# Substitutions in a nanobody against an Actinomycetospora methyltransferase domain-containing protein

Target, a methyltransferase domain-containing protein from Actinomycetospora (possibly one domain of it): MSDVLTFSREFVRSPWTTASPWPTSTAACDVALAPLPDHGDPVVLELGAGAGATSAVVQRRLGGRGRHLAVEVNPRLAAVLAARFPAVEVLRDDAVDALAGLAARGERVDLVVSTLPLSLAEDRGFLAAAGALLTPTGALTQVQHSWARLLPWARAAERALHEAFEEVVVSRTIWRNAPPATVTLARRPRR

Starting nanobody, numbered sequentially: QVQLQESGGGLEQAGDSLRLSCAASGLTLGNYNVGWFRQAPGKEREFVAYISARLGSTYYTNSVKGRFTISRDNAKNTVYLQMNSLKPEDTAVYYCARIPYVRTPDYTGWKFYWGQGTQVTVSS

Predicted complex (target, then binder):
Amino acid sequence: MSDVLTFSREFVRSPWTTASPWPTSTAACDVALAPLPDHGDPVVLELGAGAGATSAVVQRRLGGRGRHLAVEVNPRLAAVLAARFPAVEVLRDDAVDALAGLAARGERVDLVVSTLPLSLAEDRGFLAAAGALLTPTGALTQVQHSWARLLPWARAAERALHEAFEEVVVSRTIWRNAPPATVTLARRPRR
Amino acid sequence: QVQLQESGGGLEQAGDSLRLSCAASGLTLGNYNVGWFRQAPGKEREFVAYISARLGSTYYTNSVKGRFTISRDNAKNTVYLQMNSLKPEDTAVYYCARIPYVRTPDYTGWKFYWGQGTQVTVSS
Repeated sequence: MSDVLTFSREFVRSPWTTASPWPTSTAACDVALAPLPDHGDPVVLELGAGAGATSAVVQRRLGGRGRHLAVEVNPRLAAVLAARFPAVEVLRDDAVDALAGLAARGERVDLVVSTLPLSLAEDRGFLAAAGALLTPTGALTQVQHSWARLLPWARAAERALHEAFEEVVVSRTIWRNAPPATVTLARRPRR
Repeated sequence: QVQLQESGGGLEQAGDSLRLSCAASGLTLGNYNVGWFRQAPGKEREFVAYISARLGSTYYTNSVKGRFTISRDNAKNTVYLQMNSLKPEDTAVYYCARIPYVRTPDYTGWKFYWGQGTQVTVSS
């Protein structure tokens, strides 16, 4: 995604077709799902679901509880997700459009898990839409490579996160991910 | 000035079909998520359907899936709601809306623009 910074939003959101299903590691998923309670009927929204590595962990954690929505722009991957996980409501759409549409539908979610590029996280409209979907006790978690935090837009994304949320924290480096990753947790969306 | 105008409402019998139109001025509807909402007497306005900006993906509330179809004609700057197999429960004022565009640098695009509404009445 960073290598295409000069390209249109459409190009950035159309993974170059056969995007390998090489998933976020189990360790990174565990950190990203830490805010997910082991009780009740939480609603989880997954952005950038890909081949379903994170989706599988969410499904195991939910164990038939709550609801699981997954947004995936690639039609082939979205079809694979729907076939693999019948209990997941798969939304084939651009993530920004999906957030706006879900908010307009009156949906509320307890956890948003995003593996989308960090450059999208600096988009204040995107963060405002995600915050509007969250319940007051809900959280957004963003998975990124550790090196991505050194990039120029990482500071802009961090500022945008703090403008949209009252609490923003970054995990320790998750070395059992290739490449190493961090997870940003954002809570208490500003209203 | 942005204006959305719904049309095509009326009185129908259960099982009939009706097509609503939403025409816009001051706004290119093809650049936005556009939705249909409805408000029955004594109830809050509720979501019916929308069509997404970039992929044209469509979404429906459960009670209308399989019966209603949202579509867009960009040449006419118009969004349609085809309502088939109408039921008395579909009776409401139907509103067209531009759903907020979240990728604006100043958040001013994070506002609905609503039409005036068109009445749909379905009798048994």

All structures and binding effects described here are computed predictions, not experimental findings.

1. Benchmarked against the starting design, the first incumbent, Ser57Lys/Ile99Leu/Tyr107Trp ranks lower for predicted binding. In the incumbent, Ser57 in CDR2 hydrogen-bonds to the backbone of target Arg92. In CDR3, Ile99 rests on target Ala100 and Ala104, and Tyr107 on target Gly125 and Ala128. The candidate has no reliable pose, so the cause remains open.

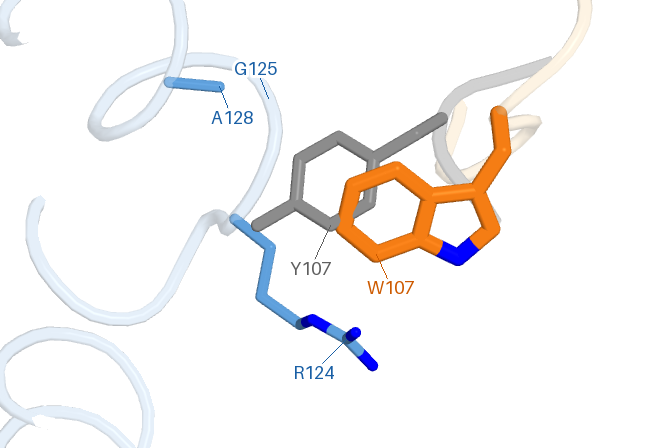
Tyr107Trp overlaid on the incumbent's pose, with the old side chain gray, the new one orange, and target Arg124, Gly125 and Ala128 blue. Here and below, any dashes link polar atoms that lie close in one sampled model; only those that persist from model to model count as bonds in the text.

2. Tyr50Phe/Ser52Asn/Arg103Lys versus the incumbent: predicted binding is much weaker. Binder Tyr50 lies against target Gly101 and Arg105, Ser52 hydrogen-bonds to target Asp93, and Arg103 forms a salt bridge with target Asp123. These conservative substitutions may disturb polar contacts that depend on exact reach, but no dependable pose shows this.

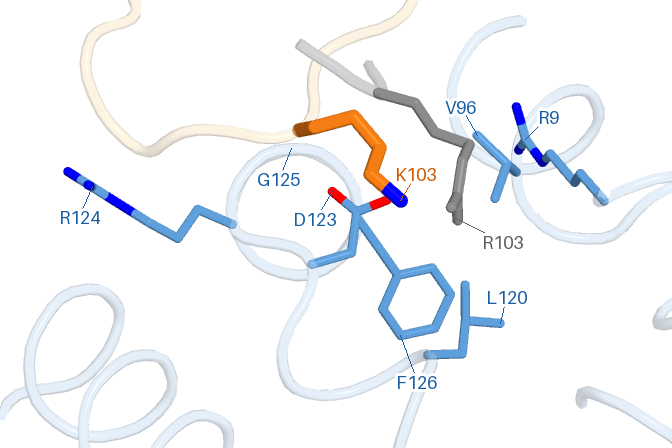
Arg103Lys overlaid on the incumbent's pose near target Val96 and Asp123.

3. The Asn33Ser/Leu55Ile/Pro105Leu candidate is predicted to associate less readily than the incumbent. Asn33 in CDR1 hydrogen-bonds to the backbone of target Asp97, binder Leu55 leans on target Asp93, and binder Pro105 grazes target Arg124. Serine may be too short for that bond, though the new pose is uncertain.

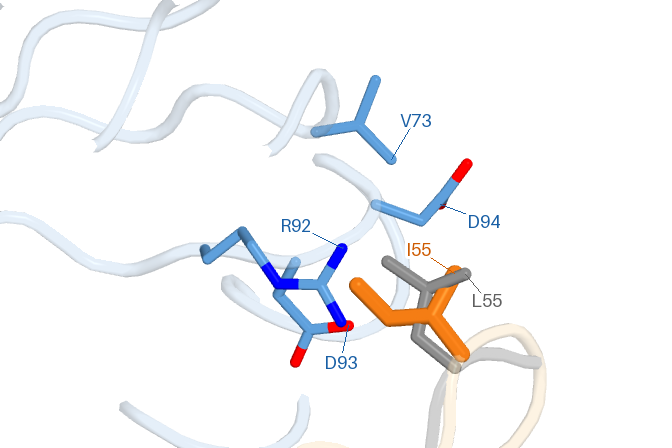
Leu55Ile beside target Arg92, Asp93 and Asp94.

4. Against the incumbent, Tyr59Trp ranks lower for predicted binding. Tyr59 in CDR2 contacts target Leu91 and hydrogen-bonds to target Asp93. The candidate cannot be placed with confidence, but the larger indole, lacking a hydroxyl, probably fits this spot less well.

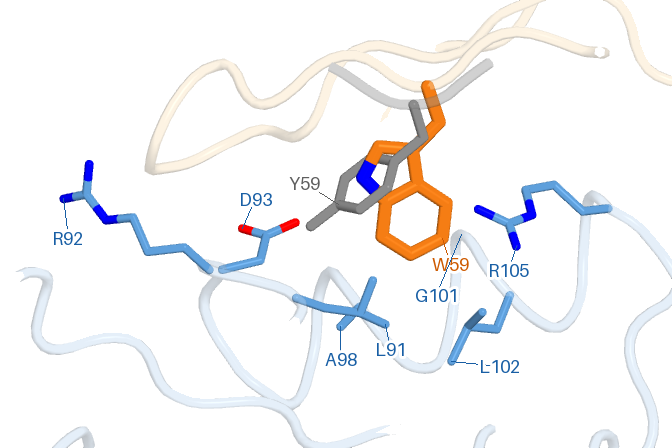
Tyr59Trp near target Leu91, Asp93 and Arg105.

5. Arg54Lys/Tyr101Phe/Lys111Glu versus the incumbent: predicted binding is stronger. Lys54 in CDR2 preserves arginine's salt bridge to target Asp94 and backbone hydrogen bond to target Asp97. In CDR3, Phe101 brushes target Val96 and Ala129, where tyrosine had no steady contact, and position 111 stays unengaged. Binder Asn33 loses its bond to the target backbone and Arg103 its salt bridge, so the contacts do not explain the gain. This candidate becomes the incumbent.

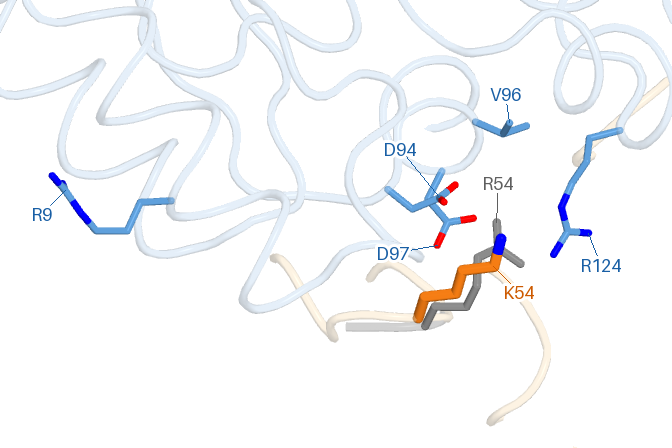
Arg54Lys near target Asp94, Asp97 and Arg124.

6. The Ser52Phe candidate is predicted to associate far less readily than the incumbent. Binder Ser52 hydrogen-bonds to target Asp93 and sits against target Asp97. No credible pose emerges, but a bulky ring with no hydrogen-bond donor is likely a poor match for two carboxylates.

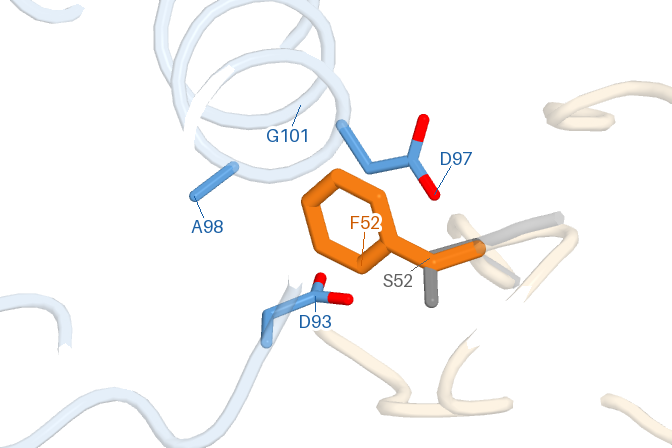
Ser52Phe overlaid on the incumbent's pose beside target Asp93 and Asp97.

7. Benchmarked against the incumbent, Ala53Tyr/Leu55Asp/Ile99Val ranks far lower for predicted binding. Binder Ala53 skims target Asp97, Leu55 contacts target Asp93, and Ile99 covers target Ala100 and Ala104. Crowding at 53, charge repulsion at 55 and reduced packing at 99 are all plausible, with no reliable pose to separate them.

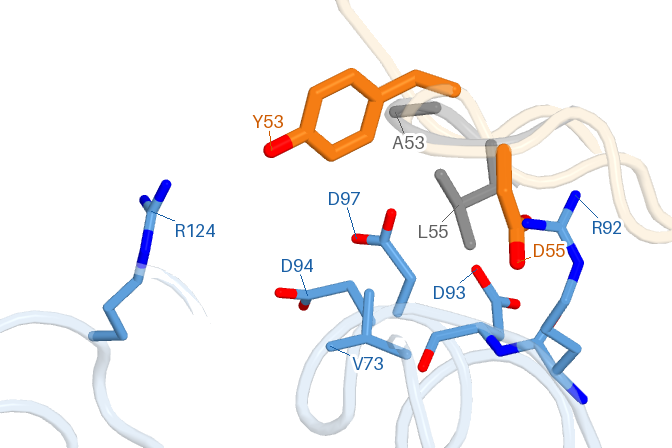
Ala53Tyr and Leu55Asp overlaid on the incumbent's pose near target Asp93, Asp94 and Asp97.

8. Ser52Gly/Phe101Ser/Pro105Leu versus the incumbent: predicted binding is much weaker. The binder gives up the hydroxyl that bonds to target Asp93 and the ring that brushes target Val96 and Ala129, while Pro105 has no steady contact to lose. The pose is unresolved, but the result suggests that small size alone may not suffice at 52.

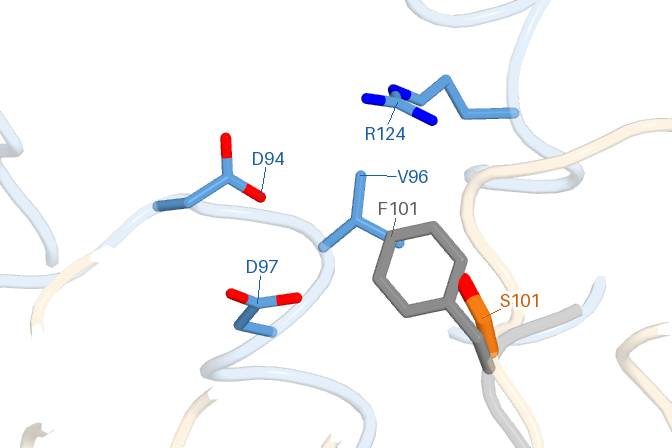
Phe101Ser overlaid on the incumbent's pose near target Val96 and Asp97.

9. The Asn33His/Ser52Arg/Lys54Tyr candidate is predicted to associate far less readily than the incumbent. It replaces three binder residues that hydrogen-bond to target Asp93 or Asp97, and removes the charge paired with target Asp94. Larger side chains may disrupt this network, although no trustworthy pose is available.

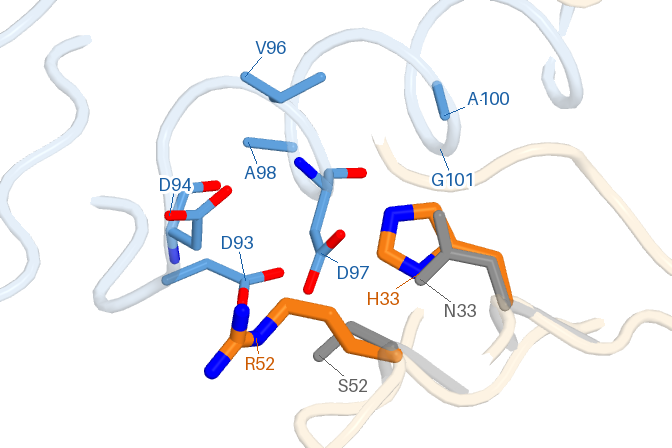
Ser52Arg and Asn33His overlaid on the incumbent's pose near target Asp93, Asp97 and Ala100.

10. Against the incumbent, Tyr50Arg/Leu55Trp/Phe101Tyr ranks far lower for predicted binding. Binder Tyr50 now lies on target Ala100 and Gly101 and hydrogen-bonds to the backbone of target Asp97 and Gly101. Arginine may suit this helical surface poorly. However, the binder also gains bulk beside target Asp93 and a hydroxyl near target Val96, and its placement is uncertain.

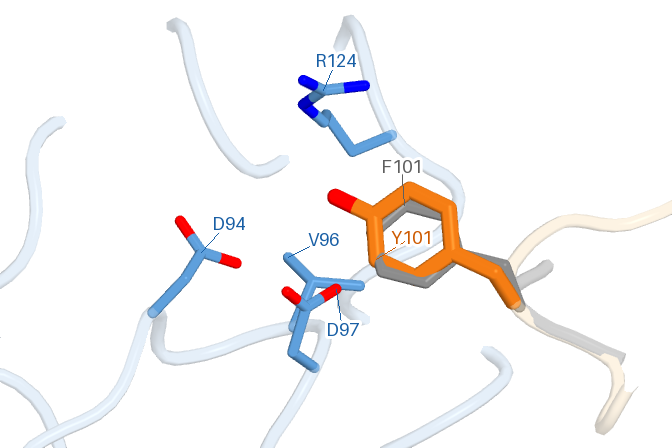
Phe101Tyr overlaid on the incumbent's pose near target Val96 and Arg124.

11. Arg103Ser versus the incumbent: predicted binding is stronger. This CDR3 arginine only grazes target Ala128, and serine only grazes target Gly125. Elsewhere, binder Asn33 regains its bond to the backbone of target Asp97 and Lys54 adds a salt bridge to that aspartate, though Ser52 loses contact with it. Removing a long, unpaired cation may let the binder settle better. This candidate becomes the incumbent.

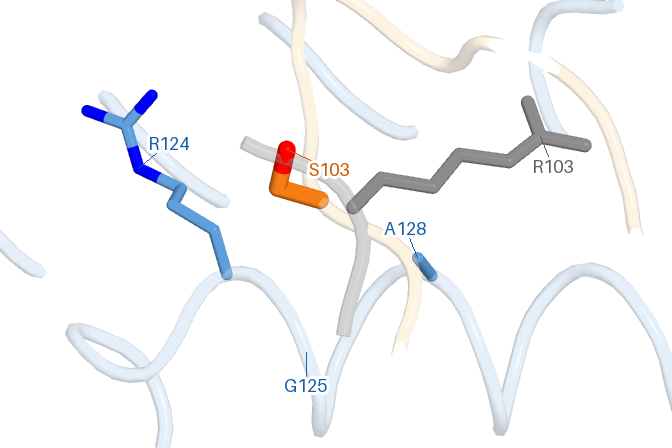
Arg103Ser near target Arg124, Gly125 and Ala128.

12. The Asn33Arg/Ala53Lys/Ser57Asp candidate is predicted to associate far less readily than the incumbent. Binder Asn33 and Ala53 adjoin target Asp97, and Ser57 bonds to the backbone of target Arg92. The new charges look complementary, but two long cations may not fit around one aspartate. No firm pose tests this inference.

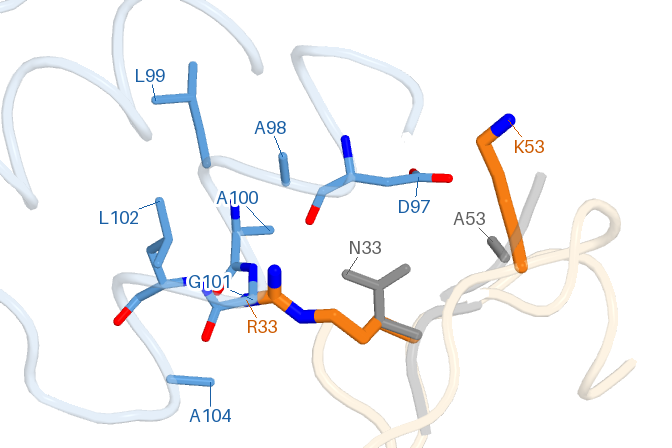
Asn33Arg and Ala53Lys overlaid on the incumbent's pose near target Asp97 and Ala100.

13. Benchmarked against the incumbent, Pro100Ser/Val102Arg/Asp106Gly ranks far higher for predicted binding. None of the new CDR3 residues steadily touches the target. Gone are Pro100's slight contact with target Ala100 and Val102's backbone bond to target Gly125, while Asp106 had no steady contact.

The pose shifts. Binder Asn33 moves its hydrogen bond from the backbone to the side chain of target Asp97 and reaches target Ala100. Framework Phe37 meets target Ala104, and binder Tyr50 leaves target Arg105. A more flexible loop may permit this reseating, but no single substitution can be credited. This candidate becomes the incumbent.

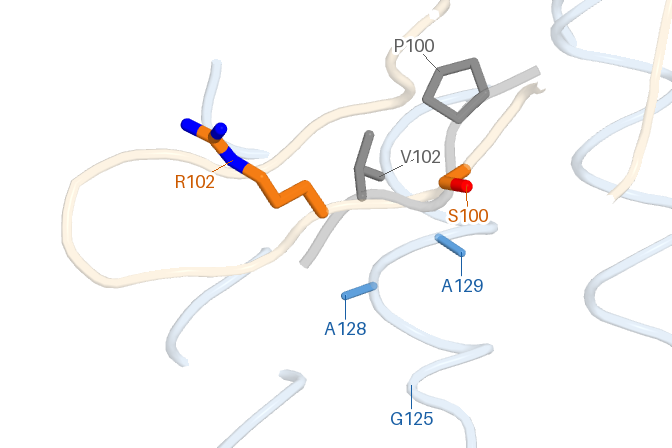
Val102Arg and Pro100Ser near target Gly125, Ala128 and Ala129.

14. Tyr50Met/Lys54Arg/Ser57Met versus the incumbent: predicted binding is about equivalent, and the incumbent stays. Binder Met50 still covers target Ala100 and Gly101 without tyrosine's hydrogen bonds, and Arg54 keeps both salt bridges. Met57 trades its hydrogen bond for packing against target Arg92 and Asp93. Binder Tyr59 leaves target Leu91 and bonds to target Asp93. Gains and losses may cancel.

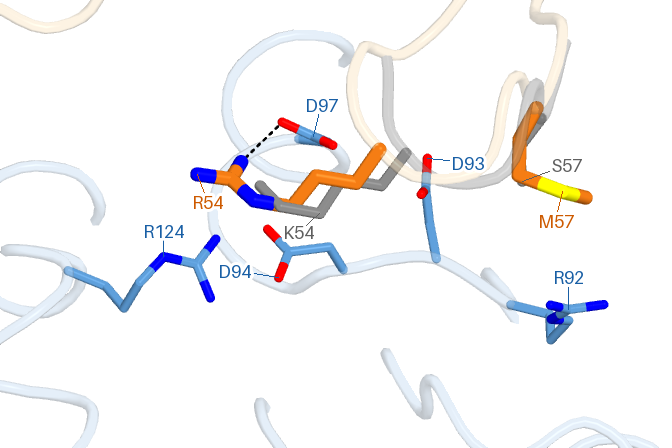
Lys54Arg and Ser57Met near target Arg92, Asp93, Asp94 and Asp97.

15. The Ser57Lys candidate is predicted to associate about as readily as the incumbent, which is retained. Lysine loses the bond to the backbone of target Arg92 and brings a like charge near it, but lies against both Arg92 and Asp93. That packing may compensate. Tolerance here hints that the other substitutions hurt the first candidate, although the background differs.

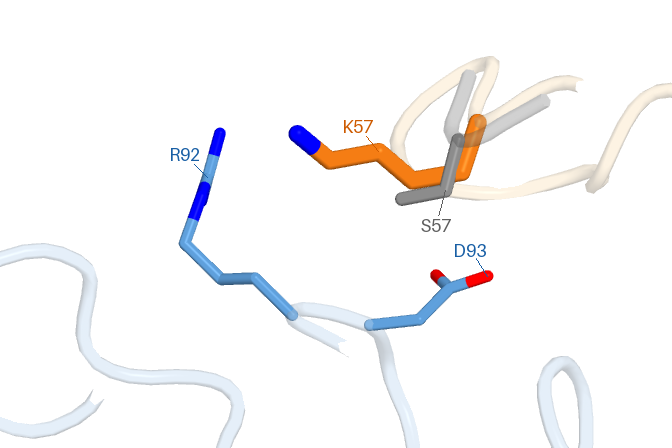
Ser57Lys beside target Arg92 and Asp93.

16. Against the incumbent, Asn33His/Tyr59Phe/Phe101Asn ranks lower for predicted binding. Binder His33 keeps its packing but loses the hydrogen bond to target Asp97. Phe59 retains target Arg105 but not Leu91, and Asn101 retains target Ala129 but not Ala128. Binder Ser52 and Leu55 form bonds to target Asp97, while the CDR2 bonds to target Asp93 and Arg92 disappear. These scattered losses probably add up.

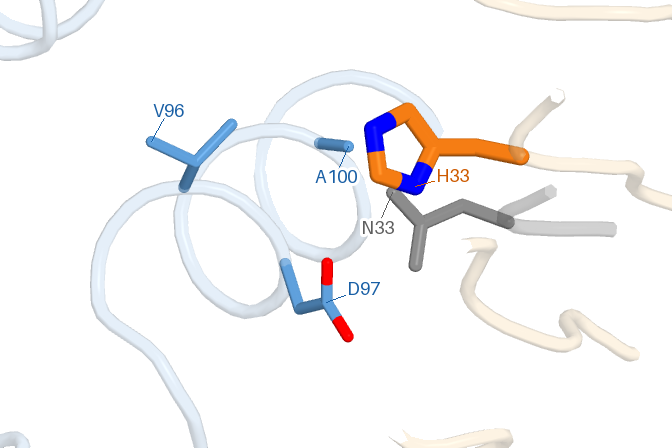
Asn33His near target Val96, Asp97 and Ala100.

17. Ser52Thr/Phe101Tyr/Phe112Tyr versus the incumbent: predicted binding is much weaker. Binder Thr52 still bonds to target Asp93, and Tyr101 still covers target Ala128 and Ala129. Tyr112 in CDR3 adds bonds to the backbone of target Ala103 and Ala104, and binder Ser57 and Tyr59 add bonds to target Asp93. However, binder Ile99 loses target Ala100, and Trp110 loses target Leu133. Nonpolar fit may outweigh extra hydrogen bonds, though the contacts hardly explain so large a drop.

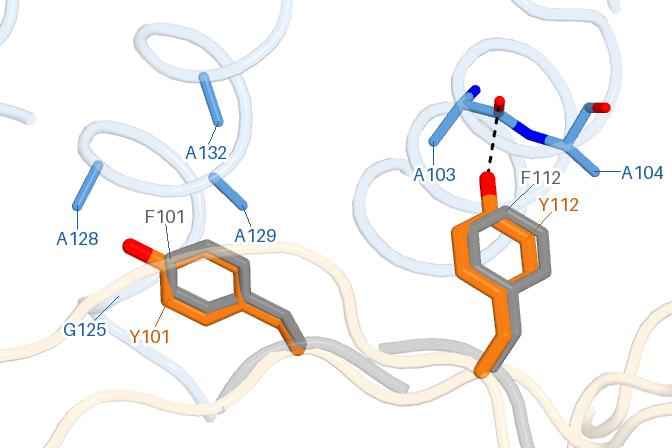
Phe101Tyr and Phe112Tyr near target Ala103, Ala104, Ala128 and Ala129.

The best design is candidate 13, which carries Arg54Lys/Pro100Ser/Tyr101Phe/Val102Arg/Arg103Ser/Asp106Gly/Lys111Glu. It has a confidently modelled interface and is predicted to bind far better than the starting nanobody.

Final sequence: QVQLQESGGGLEQAGDSLRLSCAASGLTLGNYNVGWFRQAPGKEREFVAYISAKLGSTYYTNSVKGRFTISRDNAKNTVYLQMNSLKPEDTAVYYCARISFRSTPGYTGWEFYWGQGTQVTVSS

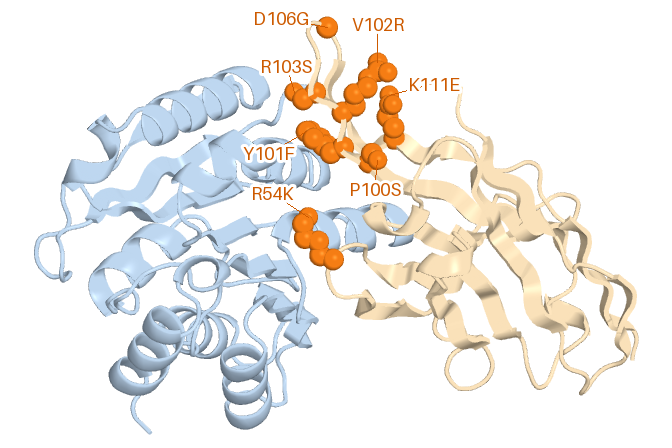
The final complex, with the target pale blue, the binder pale orange, and side chains that differ from the start as orange spheres.

Against the target's acidic patch of Asp93, Asp94 and Asp97, the predictions favor compact hydrogen-bonding residues, binder Asn33 and Ser52, together with lysine or arginine at 54. Every candidate that replaces Ser52 fares far worse, although only phenylalanine is tested alone. At the neighboring target strand, binder Tyr59 is preferred to tryptophan, while position 57 tolerates a long side chain.

On the target's alanine-rich helices, the predictions favor nonpolar cover. Binder Tyr50 and Ile99 lie over target Ala100, and Phe37, Phe47 and Phe112 meet target Ala104. Binder Phe101 covers target Ala128 and Ala129, and Trp110 spans both helices to reach target Leu133. In the intervening CDR3 loop, serine is favored over arginine at 103, and Ser100, Arg102 and Gly106 are favored as a group despite making no steady contact. The results argue against crowding the aspartates, even with positive charge, and against trading helix packing for extra hydrogen bonds.